# Nanobody design against a RecA family protein from Agaricineae

The target is a RecA family profile 1 domain-containing protein from Agaricineae.

Target sequence: MRLSNLVPSIPASLVASLEANGIRTEVDLLFSAPTFDIFRRLPAGTVTLQELLDYTSLVAELCAAPGVSAFEMYAKEEAARATDVELRSGNVELDSLLQGLGGRKVIEISGERGSGKSTLALNLLLHHLESCPENTALWIHTTGEFSPERTSEILNAKQIPASVLQRFQVSLAFDIDTMQTLLEDLRQLTDPRLRFLVLDCITPLLGPLLSAVTAQGHAIMTDFMRQLQTFSQEFGVTVIVSLL

Starting nanobody, numbered sequentially: DVQLVESGGGLVQPGGSLRLSCAASGRSLSTDLVGWFRQAPGKEREFVVAINWDDYTHDAVSLEGRFTISRDNAKNTVYLQINSLRPEDTAVYYCASGPVYPVGGTYTESDFQYWGQGTLVTVSS

Here is the predicted structure of the unmutated complex.
Amino acid sequence: MRLSNLVPSIPASLVASLEANGIRTEVDLLFSAPTFDIFRRLPAGTVTLQELLDYTSLVAELCAAPGVSAFEMYAKEEAARATDVELRSGNVELDSLLQGLGGRKVIEISGERGSGKSTLALNLLLHHLESCPENTALWIHTTGEFSPERTSEILNAKQIPASVLQRFQVSLAFDIDTMQTLLEDLRQLTDPRLRFLVLDCITPLLGPLLSAVTAQGHAIMTDFMRQLQTFSQEFGVTVIVSLL
Amino acid sequence: DVQLVESGGGLVQPGGSLRLSCAASGRSLSTDLVGWFRQAPGKEREFVVAINWDDYTHDAVSLEGRFTISRDNAKNTVYLQINSLRPEDTAVYYCASGPVYPVGGTYTESDFQYWGQGTLVTVSS
């Protein structure tokens, strides 16, 4: 069924943009690529990723097709994995240990104060931006201690062009409510380029919850980590979280 | 709903000064990047100035430091002080905000998620 037959249930402008990018039928929309890869092909400002996900679900309902086979679902997931980019720190031994960890995952970096967690996360982020010139990355700092000097040192040492900094974004979240608001803001973005996210460090956001031996405190923590995993999977974003 | 409302626009003489306000509702500006843009008749909207959560400011070099941004977090309001007004400063001035900003320091409209409706500043000889 052509997507144009579903207008006005689906906006005509969205259908036109999809058709311009080779997405003409319900099969093309549902099965040709992961939704976030289709989103990246659309002109900026056409829809948000959440809106495209919602319309994709609506198309599945409207077409009354027989169920999607397990093989077709598996093939879609394998296509998404093929676009994953391996993590690179710039150290050969460490990079061999990071193999298979790139992609749509939440990765925890933990260690004692001064163990180099932030420097490792910065190296991974900057190498990602160098390797993937169409992507952006976001650093969320929770204490106000983001270091432009450390960033410059890594760029110089690795001979990474300073132009990557135009694709390196920063935000601040001092508490869990602000962090959740920021994640909701990111769901509303129409810019498809964000593929790498660092939360440095989540311990101050969650510390009171972790120090209290209560079912409610642990439930909030578990729910937050699940929200990060869902965000990573749905938006095609690698998430790095640092902990003390 | 997030709303940004500009005020303080009007008619001023060359060489005068004007202070614009941007009041936000539905969202705290305290951790946002907040900026001012302007659009002169027949021209593209251009960046003027922005302020970070730590009150560090970023100015468009071409404006020669005549534009000063400040923040009052208690009032959830950002101000634009325009000094030594010139006829070419005649424009609609827009307030914009967003939770993220680029490390590289060049700001475009795409760096800001929320926009006001604008306030007109006219500088007449």

All structures and binding changes described here come from computational prediction, not from measurement.

## 1. Y101->I

Replacing Y101 in the binder's CDR3 with isoleucine leaves predicted binding about the same. Both residues lie against V170, on a strand of the target, and form a backbone-to-backbone hydrogen bond with it. That bond needs no particular side chain, and isoleucine still supplies a nonpolar surface, which may explain the tolerance. The starting design remains the template.

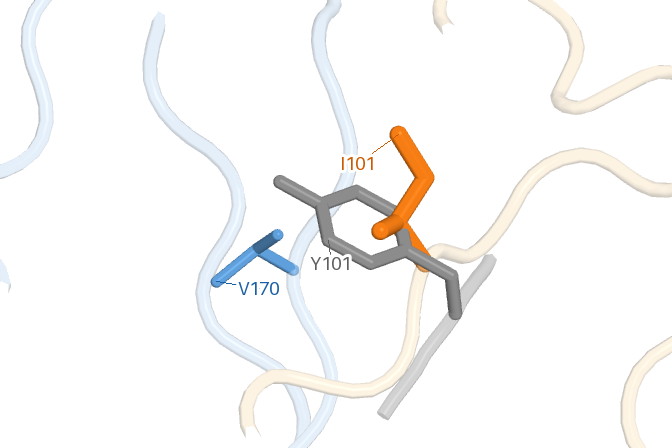
Y101->I beside target V170, with the old side chain in gray, the new one in orange and the target in blue. Throughout, dashed lines are the polar contacts of just the one model drawn; a bond that most other predictions lack is treated as absent in the text.

## 2. V100->Y

With V100->Y in CDR3, predicted affinity is higher. Valine touches the target's strand residues L138 and Q169. Tyrosine keeps these contacts and extends to S171 and the helix residue L186, while binder V103 also comes against target Q169. The larger ring probably fills space between strand and helix that valine cannot reach. This variant becomes the template.

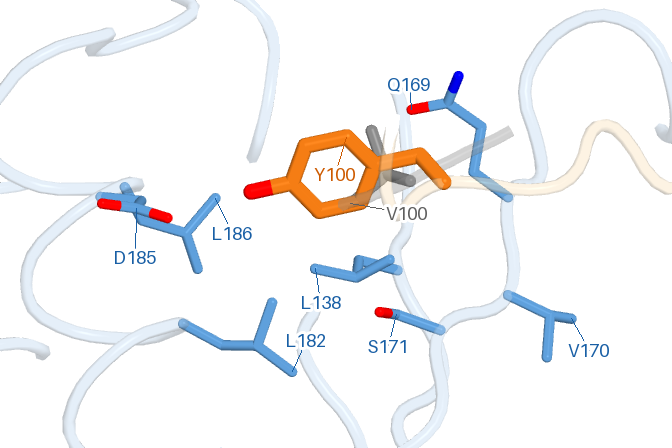
V100->Y with target L138, Q169, V170, S171, L182, D185 and L186.

## 3. D32->K and Q113->L

Together, D32->K in CDR1 and Q113->L in CDR3 are predicted to boost binding. Neither original residue has a lasting contact with the target. K32 now forms a salt bridge with target D185, as does binder R27, and L113 rests against D185, Q188 and L189 on the same helix. Some contacts elsewhere go, including that of binder Y100 with target S171.

Both replacements make chemical sense: a positive charge takes the place of a negative one near an aspartate, and a nonpolar side chain covers part of the helix face. Their separate contributions are unknown. Both enter the template.

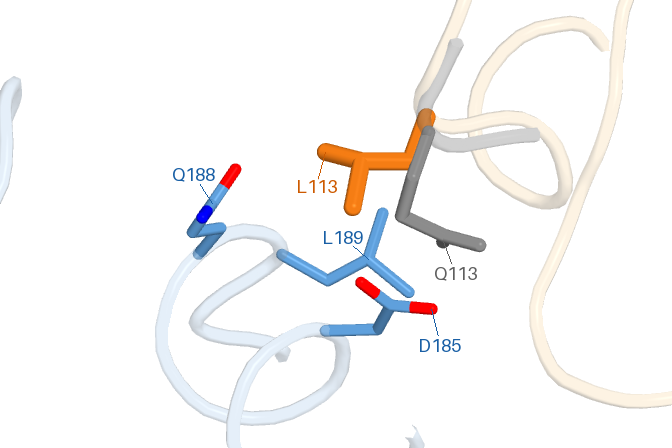
Q113->L with target D185, Q188 and L189, the old binder superimposed on the new pose.

## 4. P102->K

The variant carrying P102->K in CDR3 is expected to be a stronger binder. Proline only grazes target F168 and Q169, whereas lysine lies against Q169. Further along the loop, binder G104 and T106 gain hydrogen bonds to target Q166, although V103 loses contact with target V170. Removing proline's backbone constraint may let the loop settle against Q166, so the benefit need not come from the new charge. K102 is carried forward.

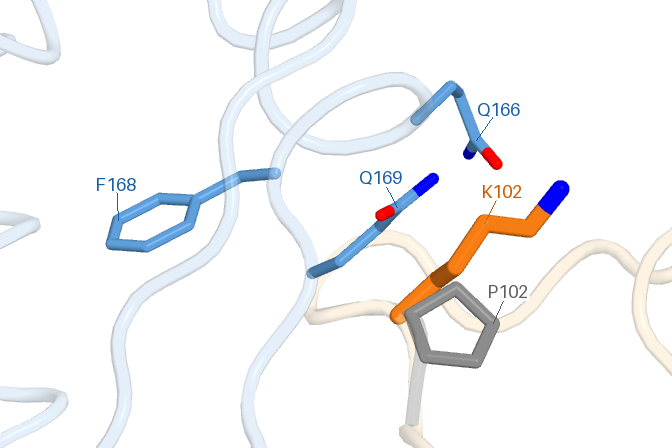
P102->K with target Q166, F168 and Q169.

## 5. V103->A and T106->D

The CDR3 pair V103->A and T106->D has essentially no predicted effect. Like valine, alanine touches target L165 and F168 and keeps the backbone hydrogen bond with F168. Aspartate still hydrogen-bonds to target Q166, but threonine's backbone bond to that residue is gone, as is the contact of binder K102 with Q169. A small residue seems able to preserve the essentials at 103, though the two replacements could offset each other. The template is unchanged.

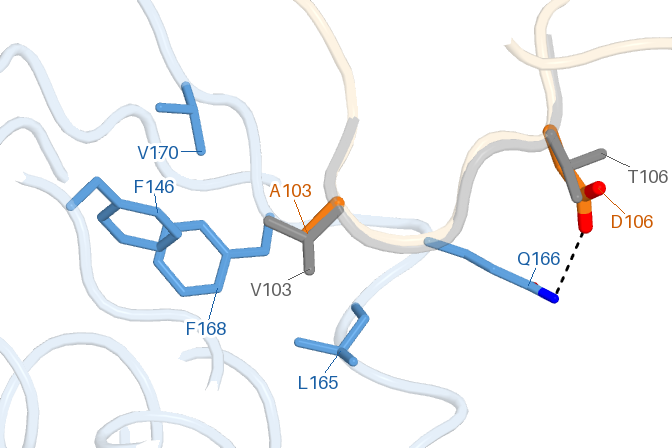
V103->A and T106->D with target F146, L165, Q166, F168 and V170.

## 6. L113->F

Predicted binding is weaker with L113->F in CDR3. Phenylalanine meets the same target residues as leucine, D185, Q188 and L189, but binder P99 loses its contact with L189. The rigid, bulkier ring may fit this helix face less well and disturb the packing nearby. The template keeps leucine.

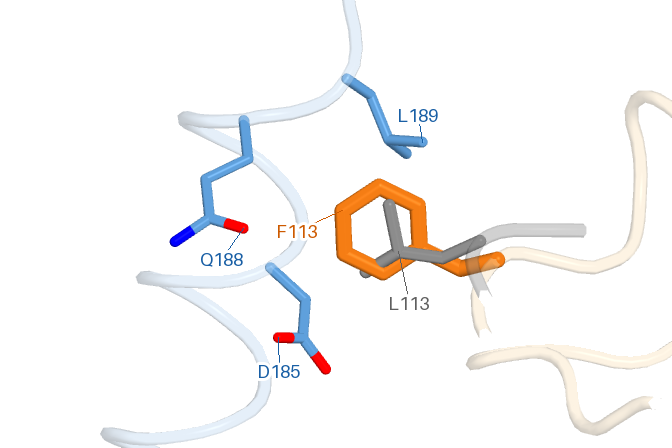
L113->F against target D185, Q188 and L189.

## 7. Y114->M

Y114->M, also in CDR3, makes little difference to predicted affinity. The tyrosine hydrogen-bonds to target D185, while methionine finds no stable partner, and binder R27 also loses contact with target T181. The hydrogen bond appears dispensable, perhaps because the binder's R27 and K32 already pair with D185. Y114 stays in the template.

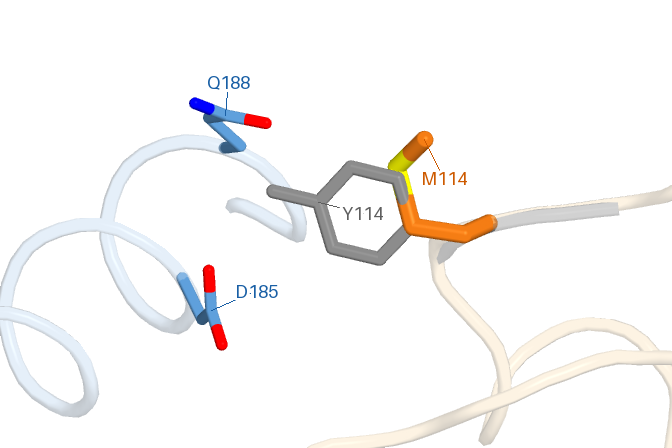
Y114->M near target D185 and Q188.

## 8. V103->M and L113->F

Combining V103->M with L113->F in CDR3 is predicted to diminish binding. Methionine retains valine's contacts and reaches further, to target F146, P148, T151 and V170. Phenylalanine, however, no longer touches Q188. The binder also loses P99's contact with L189, K102's with Q169 and T106's backbone bond to Q166.

Since L113->F is unfavorable alone, the decline cannot be pinned on methionine, but its wider reach does not rescue the variant. Neither replacement is kept.

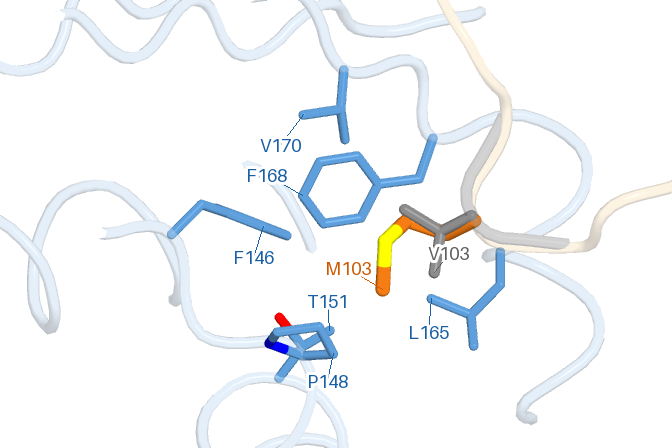
V103->M with target F146, P148, T151, L165, F168 and V170.

## 9. F112->V

Predicted binding holds roughly steady after F112->V in CDR3. Either side chain only brushes target L189, so removing the ring costs little direct packing. The hydrogen bond from binder Y114 to target D185 disappears, again suggesting that it is not essential. The template retains F112.

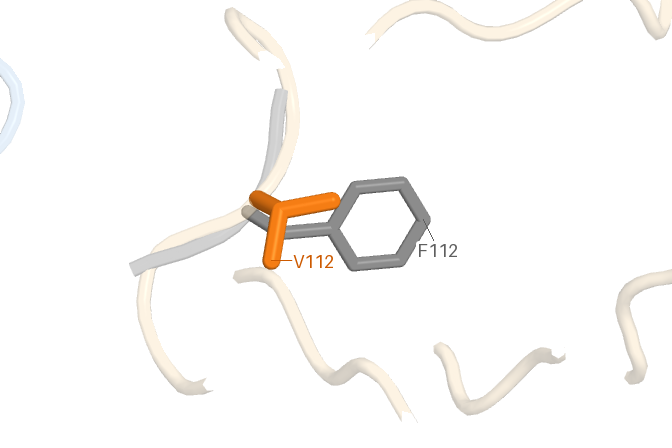
F112->V, with no target residue near enough to be shown.

## 10. F112->L

The F112->L variant is expected to bind about as well as the template. Leucine likewise makes only glancing contact with target L189, and the rest of the interface is undisturbed. With three nonpolar residues of different sizes performing alike, position 112 seems peripheral to the interface. The replacement is not adopted.

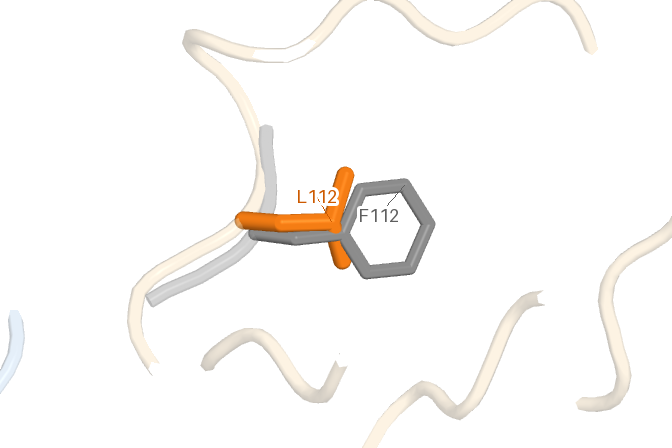
F112->L, with no target residue in drawing range.

## 11. D54->E and Y56->D

For D54->E and Y56->D in CDR2, the predicted effect is positive. Neither position holds a steady contact with the target before or after, and binder K102 loses its contact with Q169, so the contacts do not explain the gain. An indirect effect on the loop, which also carries the target-contacting W53, is possible but untested. Both replacements join the template.

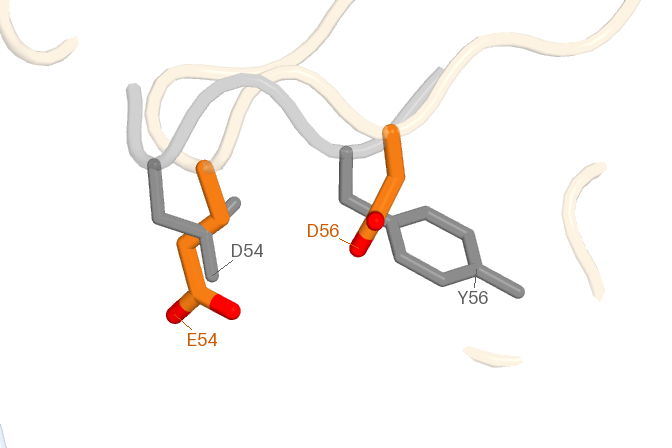
D54->E and Y56->D, with no target residue close enough to appear.

## 12. L113->Y

L113->Y in CDR3 gives lower predicted affinity. Tyrosine adds a hydrogen bond to target D185 and still touches D185 and L189, but it gives up leucine's contact with Q188. Both aromatic residues tried here fare worse than leucine, which suggests that shape matters more on this helix face than another bond to D185. L113 remains.

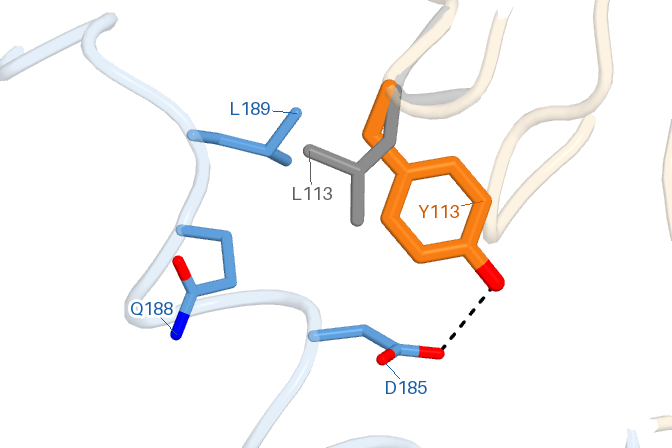
L113->Y against target D185, Q188 and L189.

## 13. Y100->V

Reverting CDR3 with Y100->V yields a variant expected to be a weaker binder. In the current template, tyrosine lies against target Q169 and hydrogen-bonds to it. Valine touches Q169 and L138 but cannot form that side-chain bond. Binder T31 picks up a contact with target F174, while V103 loses F146 and T106 loses its hydrogen bonds to Q166.

Tyrosine is thus favored over valine in two backgrounds, with different contacts in each, and may help to position the rest of the loop. It stays in the template.

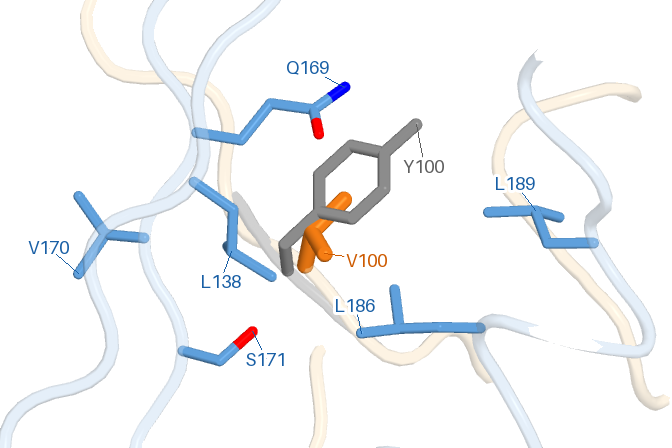
Y100->V with target L138, Q169, V170, S171, L186 and L189.

## 14. T31->M and V103->Y

The predicted effect of T31->M in CDR1 with V103->Y in CDR3 is negative. Methionine keeps threonine's contact with target L172 and adds F174. Tyrosine touches target F146 and P148, but loses valine's packing against L165 and F168 and the backbone hydrogen bond with F168. The bonds from binder Y100 to Q169 and from T106 to Q166 also vanish.

A plausible reading is that the ring is too large and pushes CDR3 off the target strand, although neither replacement is tested alone. Both are set aside.

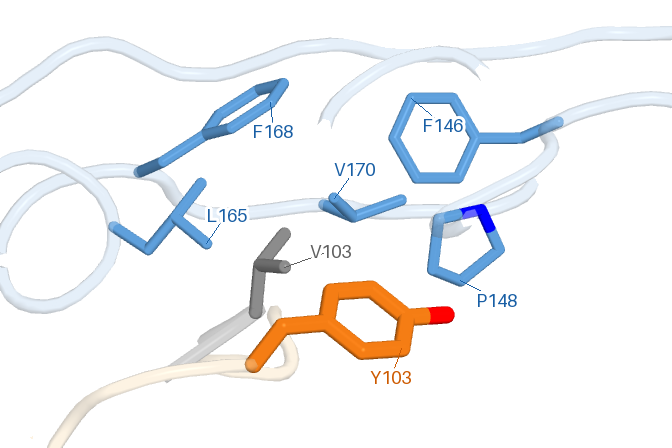
V103->Y with target F146, P148, L165, F168 and V170.

## 15. G105->N

G105->N in CDR3 leaves predicted binding much as it is. Glycine only skims target Q166, and asparagine makes no lasting contact. The position appears to accept this side chain without gaining from it, so the template keeps glycine.

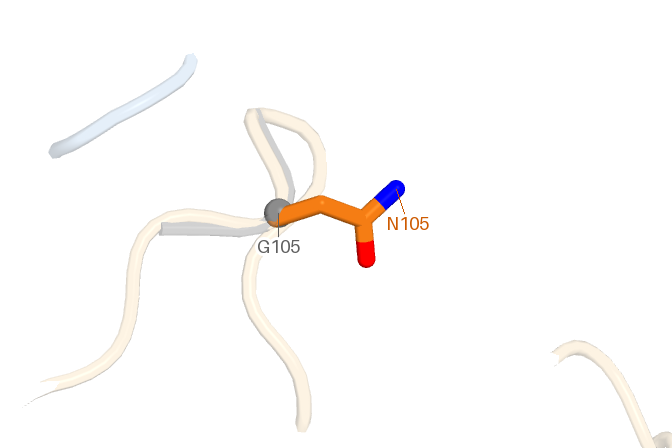
G105->N, with no target residue near enough to be drawn.

## The resulting design

The best design is variant 11, which carries D32->K, D54->E, Y56->D, V100->Y, P102->K and Q113->L. Its predicted binding is far stronger than that of the starting nanobody, and its interface is modelled with confidence.

Final sequence: DVQLVESGGGLVQPGGSLRLSCAASGRSLSTKLVGWFRQAPGKEREFVVAINWEDDTHDAVSLEGRFTISRDNAKNTVYLQINSLRPEDTAVYYCASGPYYKVGGTYTESDFLYWGQGTLVTVSS

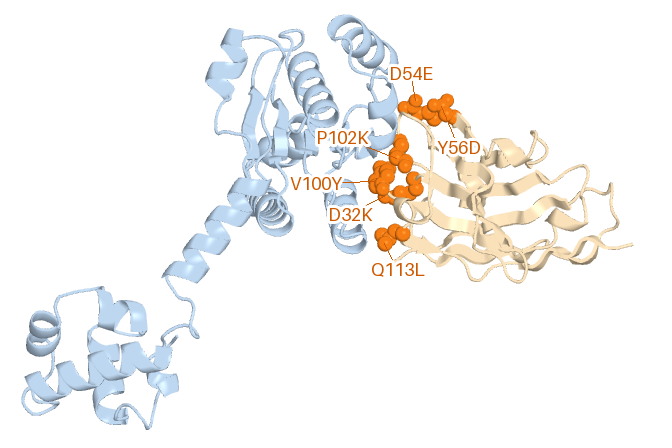
The final complex, with the target in pale blue, the binder in pale orange and side chains that differ from the start as orange spheres.

## What this target wants from a binder

The predictions favor a CDR3 that runs along the target strand from F168 to S171, held by backbone hydrogen bonds from binder P99, Y101 and V103. Tyrosine is preferred to valine at 100, where it can hydrogen-bond to target Q169, and a compact nonpolar residue suits 103, beside L165 and F168. Lysine is preferred to proline at 102, possibly because it lets binder G104 and T106 reach target Q166. Binder T31 and W53 cover target L172.

On the target helix, the favored combination is positive charge at binder 27 and 32, facing D185, with leucine at 113 against Q188 and L189. The CDR2 pair E54 and D56 is also favored, for reasons the contacts leave open. Positions 101, 105, 112 and 114 tolerate the replacements tried but gain nothing from them.

The predictions argue against aromatic rings at 113 and, less certainly, bulky residues at 103. Added contacts are no guarantee of higher predicted affinity, especially when they come at the cost of leucine's fit on the helix or the backbone pairing with the strand.